Scientist: A tryptophan, the second of an adjacent pair, stands out at this site on a DUF1990 domain-containing protein from Corynebacterium.

The target is: MSFLDHATSATLRAHPLTYAPVGVSHPEAATSLPRLSCSRVLPTKDFDTVTNRLLSWSVQRSFFSVRVSDLPLQLDSVIMMKLGVGRLSKEFGCRVVALIDEAHCRGFAYGTLPGHVESGEERFVVKQAPDGTLTLHIDASSEPATWWLKAARPIVDATRWAIVRVFYLRSLDRD

The starting minibinder is: LLNLEPDEDDSDDERAFKRAFKRVKAKAYRLLIMIDVFMDRIDNGDIEGLEADLRTIIRSARKVAREFRKVLRSR

Colleague: That is the target's W148. The binder's first helix runs past it along a largely nonpolar surface, while the second meets the target loop carrying R87 and L88. Every structure and outcome here is computed, with nothing measured.

Scientist: Each trial builds on the best design so far, the parent. What does G49H do, at a loop glycine that only grazes the target's R87?

Colleague: The modelled interface improves, and H49 is kept. Histidine rests against R87, although the binder's E48 loses its backbone hydrogen bond there and D53 its packing. The ring probably gives the arginine a surface that glycine cannot.

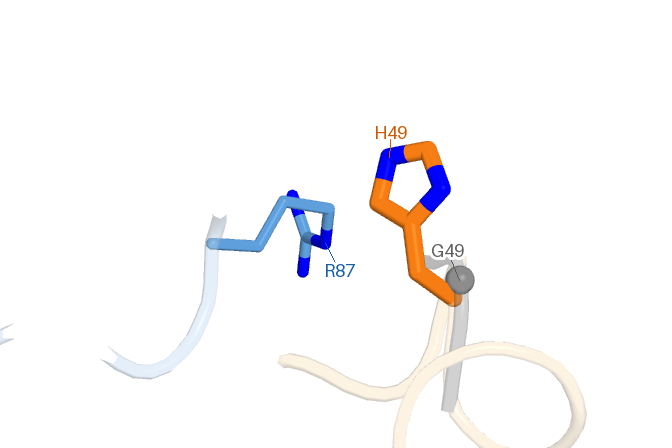
G49H beside target R87, with the old residue gray, the new one orange and the target's residues blue. Here and below, any dashes link polar atoms that lie close in one sampled model; a bond that most other predictions lack is treated as absent in the text.

Scientist: What about L32F with V37A, in the first helix? L32 touches the target's I155, V156 and T159, and V37 its L88 and K90.

Colleague: Computed binding holds level, so the parent stays. F32 adds W148 and L149 but leaves T159, while A37 keeps only L88. Gains and losses may cancel.

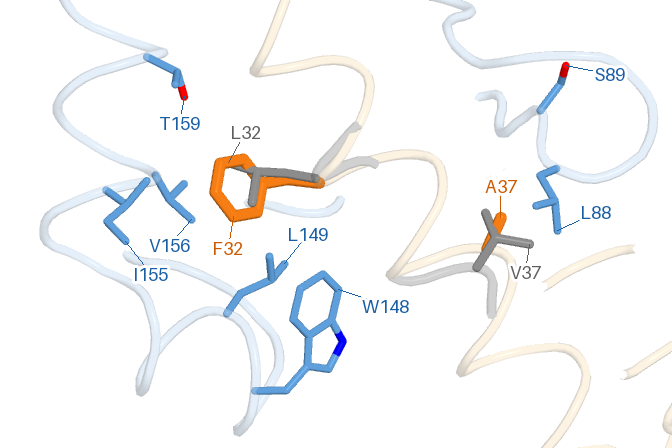
L32F and V37A among target L88, W148, L149, I155 and V156.

Scientist: And K25M with D36E? K25 lies against the target's A158. D36 forms a salt bridge with its K90, hydrogen-bonds to T146 and W148, and touches L149.

Colleague: The pair outperforms in silico and becomes the parent. M25 covers both A158 and A162, plausibly suiting these alanines better than a charged lysine. E36 keeps T146 and L149 but gives up K90 and W148, while the binder's L4, I35 and D43 pick up target W161, W148 and W147, respectively. Neither change can take the credit alone.

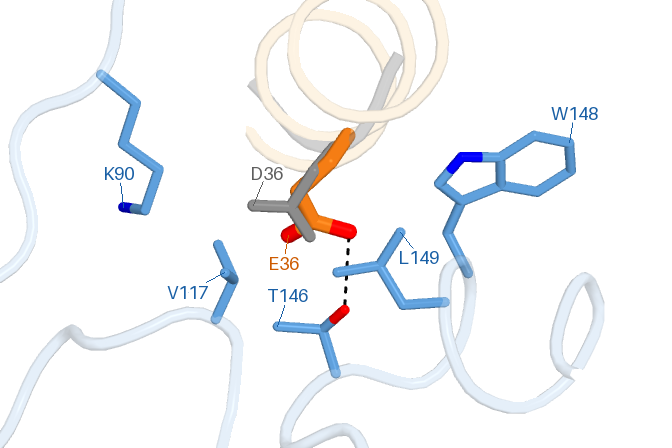
D36E with target K90, T146, W148 and L149.

Scientist: P6W replaces a loop proline that has no stable contact with the target. What follows?

Colleague: No real difference in the prediction. Tryptophan finds no lasting partner either, so its bulk presumably goes unused.

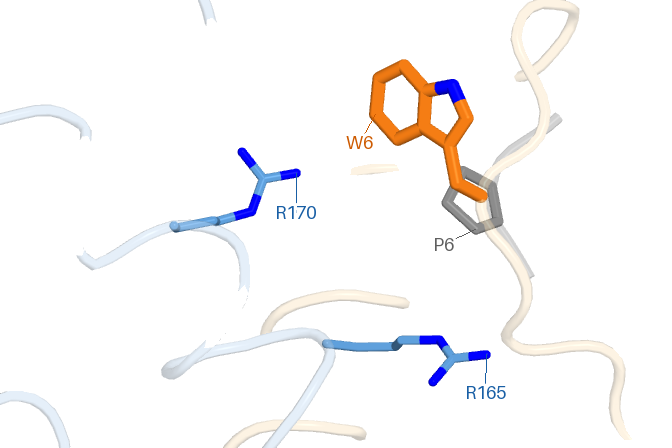
P6W with target R165 and R170.

Scientist: How does H49F fare, where histidine leans on the target's R87?

Colleague: It ties in silico, and histidine stays. Phenylalanine leans on R87 too, suggesting that either flat ring serves.

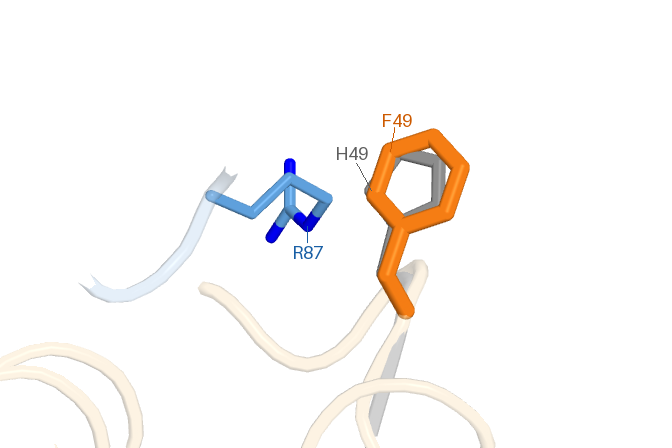
H49F beside target R87.

Scientist: In the second helix, D53 makes a salt bridge with the target's R87 and touches L88. What about D53E?

Colleague: Computed binding is essentially unchanged. Glutamate makes the same contacts, so the extra length apparently adds nothing.

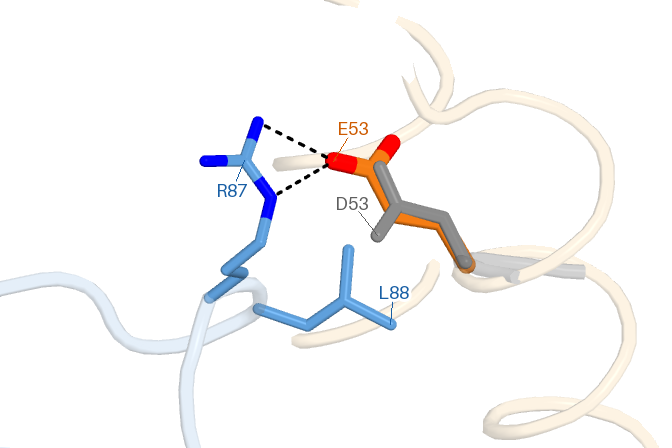
D53E with target R87 and L88.

Scientist: And R30K, at a first-helix arginine that just brushes the target's L83?

Colleague: The modelled interface is about as good as before. Lysine settles against L83 and G84, and the binder's H49 gains a hydrogen bond to target R87. The contacts don't explain why no benefit follows.

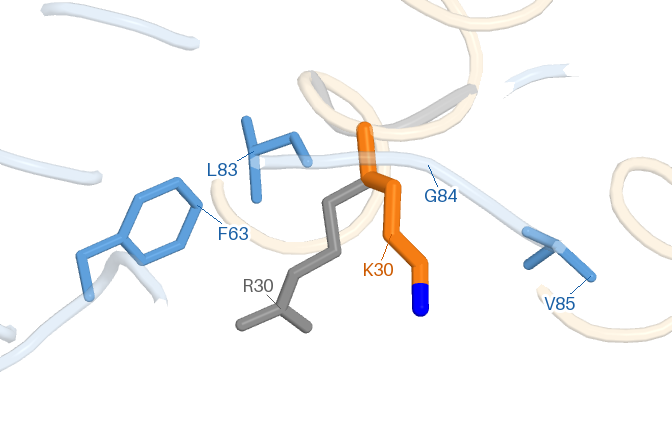
R30K with target F63, L83, G84 and V85.

Scientist: The binder's R41 lies against the target's R87 and hydrogen-bonds to its backbone, bringing positive charges together. What does R41Y do?

Colleague: It matches the parent in silico. Tyrosine keeps the hydrogen bond, removes the like-charge pairing and adds target L88. Perhaps that repulsion costs little.

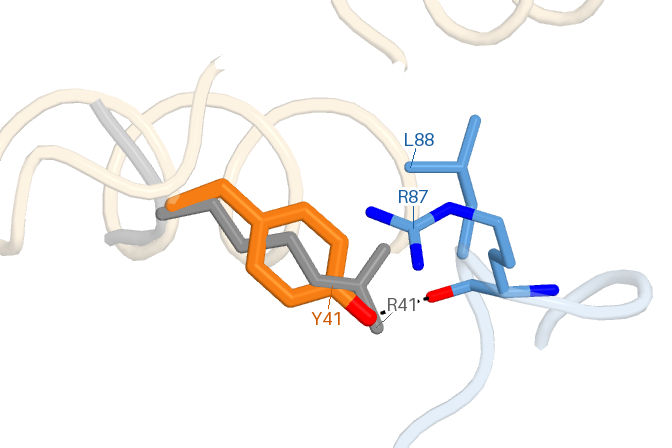
R41Y beside target R87 and L88.

Scientist: And R41W, replacing the same arginine against R87?

Colleague: Computed binding hardly moves, so R41 remains. Tryptophan touches R87 and L88 without the hydrogen bond, which suggests the position tolerates various large side chains.

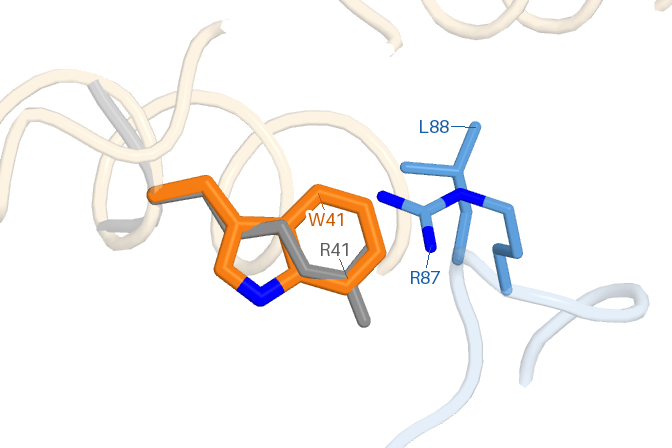
R41W beside target R87 and L88.

Scientist: What of R30V with M39I? R30 skims the target's L83, and M39 sits against its W147 and W148.

Colleague: Computed binding goes up, and both changes are carried forward. V30 meets target G84, and I39 keeps both tryptophans. The binder's Y29 gains target F63 and its L32 a backbone hydrogen bond to W148, though some packing is lost elsewhere. Compact, branched nonpolar side chains may fit these patches better, but their contributions cannot be separated.

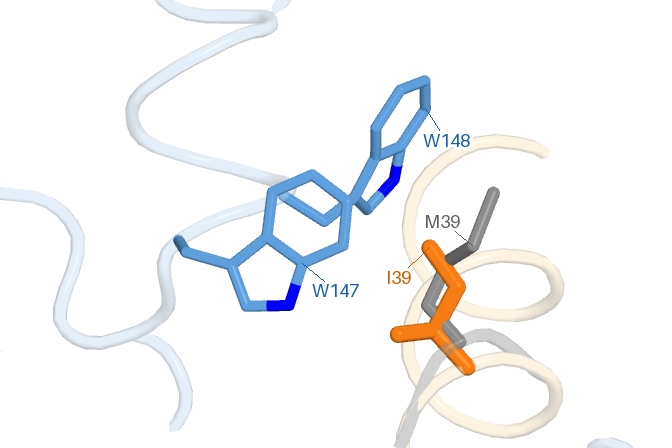
M39I against target W147 and W148.

Scientist: How about K22M with D53E? K22, in the first helix, touches the target's W161, A162 and V166, while D53 holds its R87 and L88.

Colleague: The modelled interface neither improves nor deteriorates appreciably. M22 adds target R165 and E53 repeats the aspartate's contacts, so both look like equivalent replacements.

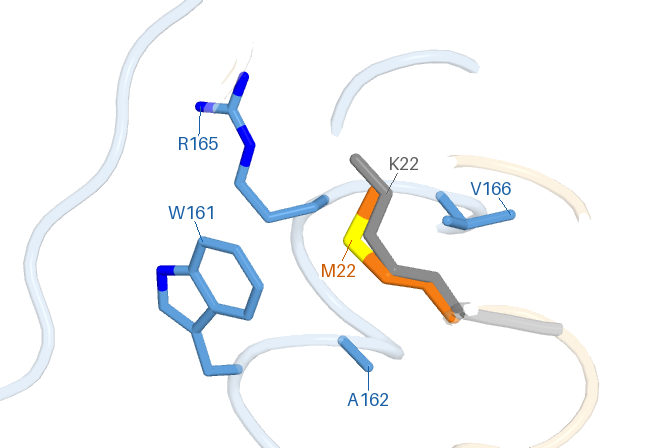
K22M with target W161, A162, R165 and V166.

Scientist: In that same first helix, A26 sits against the target's F63 and F167. What happens with A26R?

Colleague: Computed binding goes down, and alanine stays. Arginine keeps both rings and hydrogen-bonds to the F63 backbone, but the binder's L4 and E5 leave target W161 for other partners. A long, charged side chain probably fits poorly in this aromatic spot.

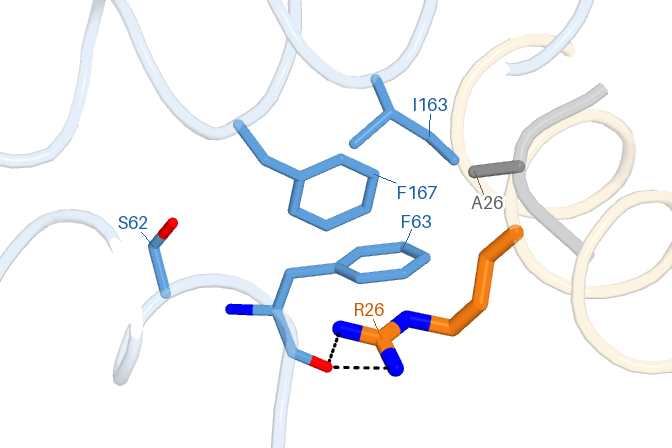
A26R with target S62, F63, I163 and F167.

Scientist: And I33W with D53T? I33 contacts the target's L83, F92 and V117, and D53 has its salt bridge to R87.

Colleague: The pair underperforms badly in silico. The binder can no longer be placed reliably, so no new contacts can be read. Tryptophan may overfill the pocket, and threonine cannot form the salt bridge. Either or both could be responsible.

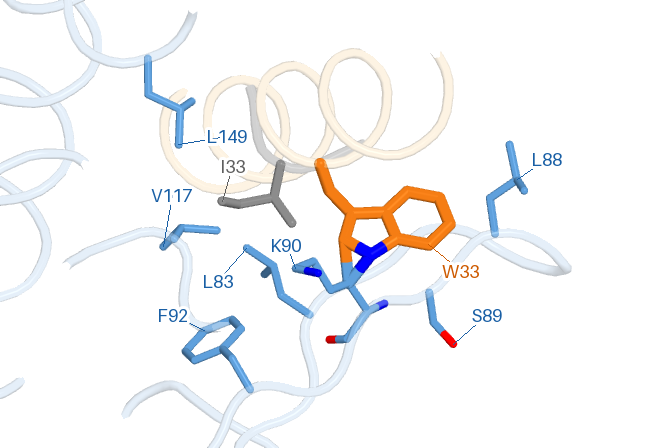
I33W with target L83, L88, F92 and V117.

Scientist: What about M25D with F38L? M25 covers the target's A158 and A162, while F38, further along the helix, scarcely reaches its L88.

Colleague: The modelled interface deteriorates sharply. D25 keeps only A162, L38 remains marginal, and the binder's Y29 loses target F63. I suspect the short, charged aspartate against a nonpolar patch, but losing F38 could also disturb the binder's fold.

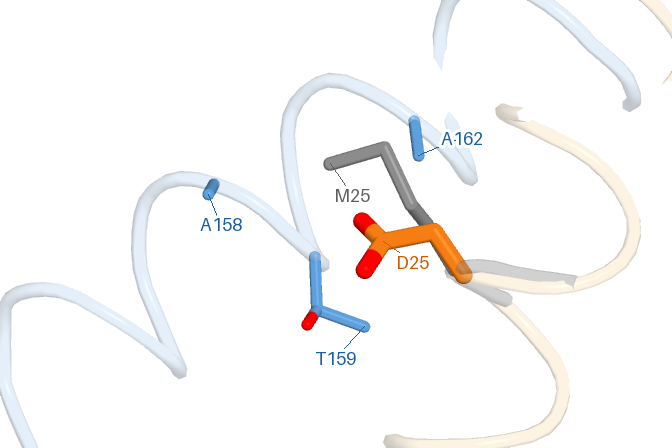
M25D with target A158, T159 and A162.

Scientist: And K22M alone, where lysine lies along the target's W161, A162 and V166?

Colleague: It comes out even in silico, and lysine stays. Methionine again adds R165, while the binder's R23 and Y29 lose target F167 and F63, respectively, possibly offsetting the gain.

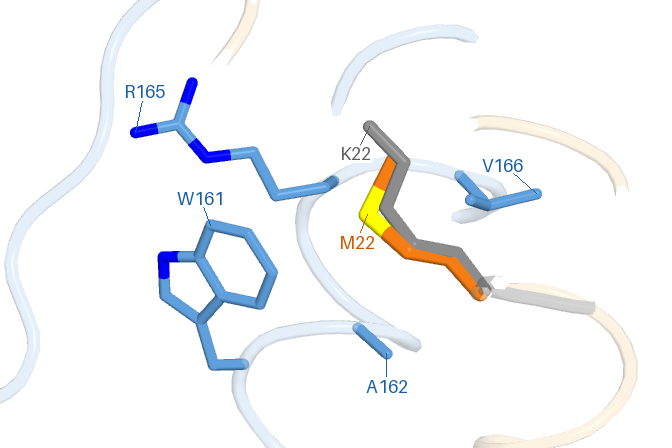
K22M among target W161, A162, R165 and V166.

Scientist: L32 touches the target's W148, I155 and V156, with a backbone hydrogen bond to W148. What does L32Y do?

Colleague: Computed binding goes down steeply. Tyrosine retains only a glancing contact with W148, and the binder's E36 trades target T146 for a salt bridge with K90. Phenylalanine is tolerated here, albeit alongside V37A in an earlier parent, so the trouble may be accommodating the hydroxyl more than the ring.

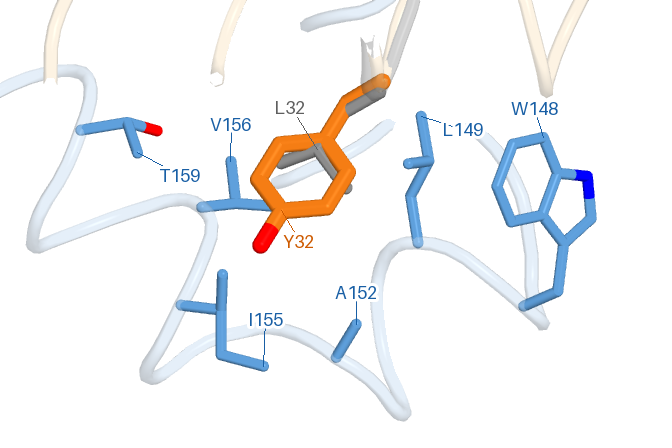
L32Y with target W148, L149, I155 and V156.

Scientist: Which design is best overall?

Colleague: The one carrying K25M, R30V, D36E, M39I and G49H. It far outperforms the start in silico, and its interface is confidently predicted.

Its sequence is: LLNLEPDEDDSDDERAFKRAFKRVMAKAYVLLIMIEVFIDRIDNGDIEHLEADLRTIIRSARKVAREFRKVLRSR

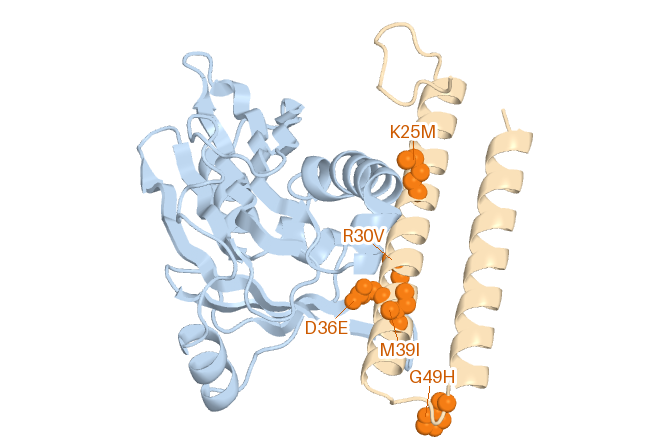
The whole final complex, with the target pale blue, the binder pale orange and side chains that differ from the start as orange spheres.

Scientist: So what does this target want from a binder?

Colleague: The predictions favor a helix with a closely fitting, mostly nonpolar face. At its center, the binder's Y29 spans target F63, L83 and I163, its L32 meets W148, I155 and V156, and its I33 sits among L83, F92 and V117. Position 26 suits a small side chain. Nonpolar M25, V30 and I39, and E36 with its hydrogen bond to target T146, are favored too, though the evidence comes from paired changes. The target's R87 is well served by a flat ring at binder position 49, with either acid at 53.

The predictions argue against arginine at binder position 26 and tyrosine at 32 and, less certainly, against tryptophan at 33 or aspartate at 25. The changes tried at 6, 22 and 41 make little difference: fit and polarity at the center appear to matter more than extra contacts at those edges.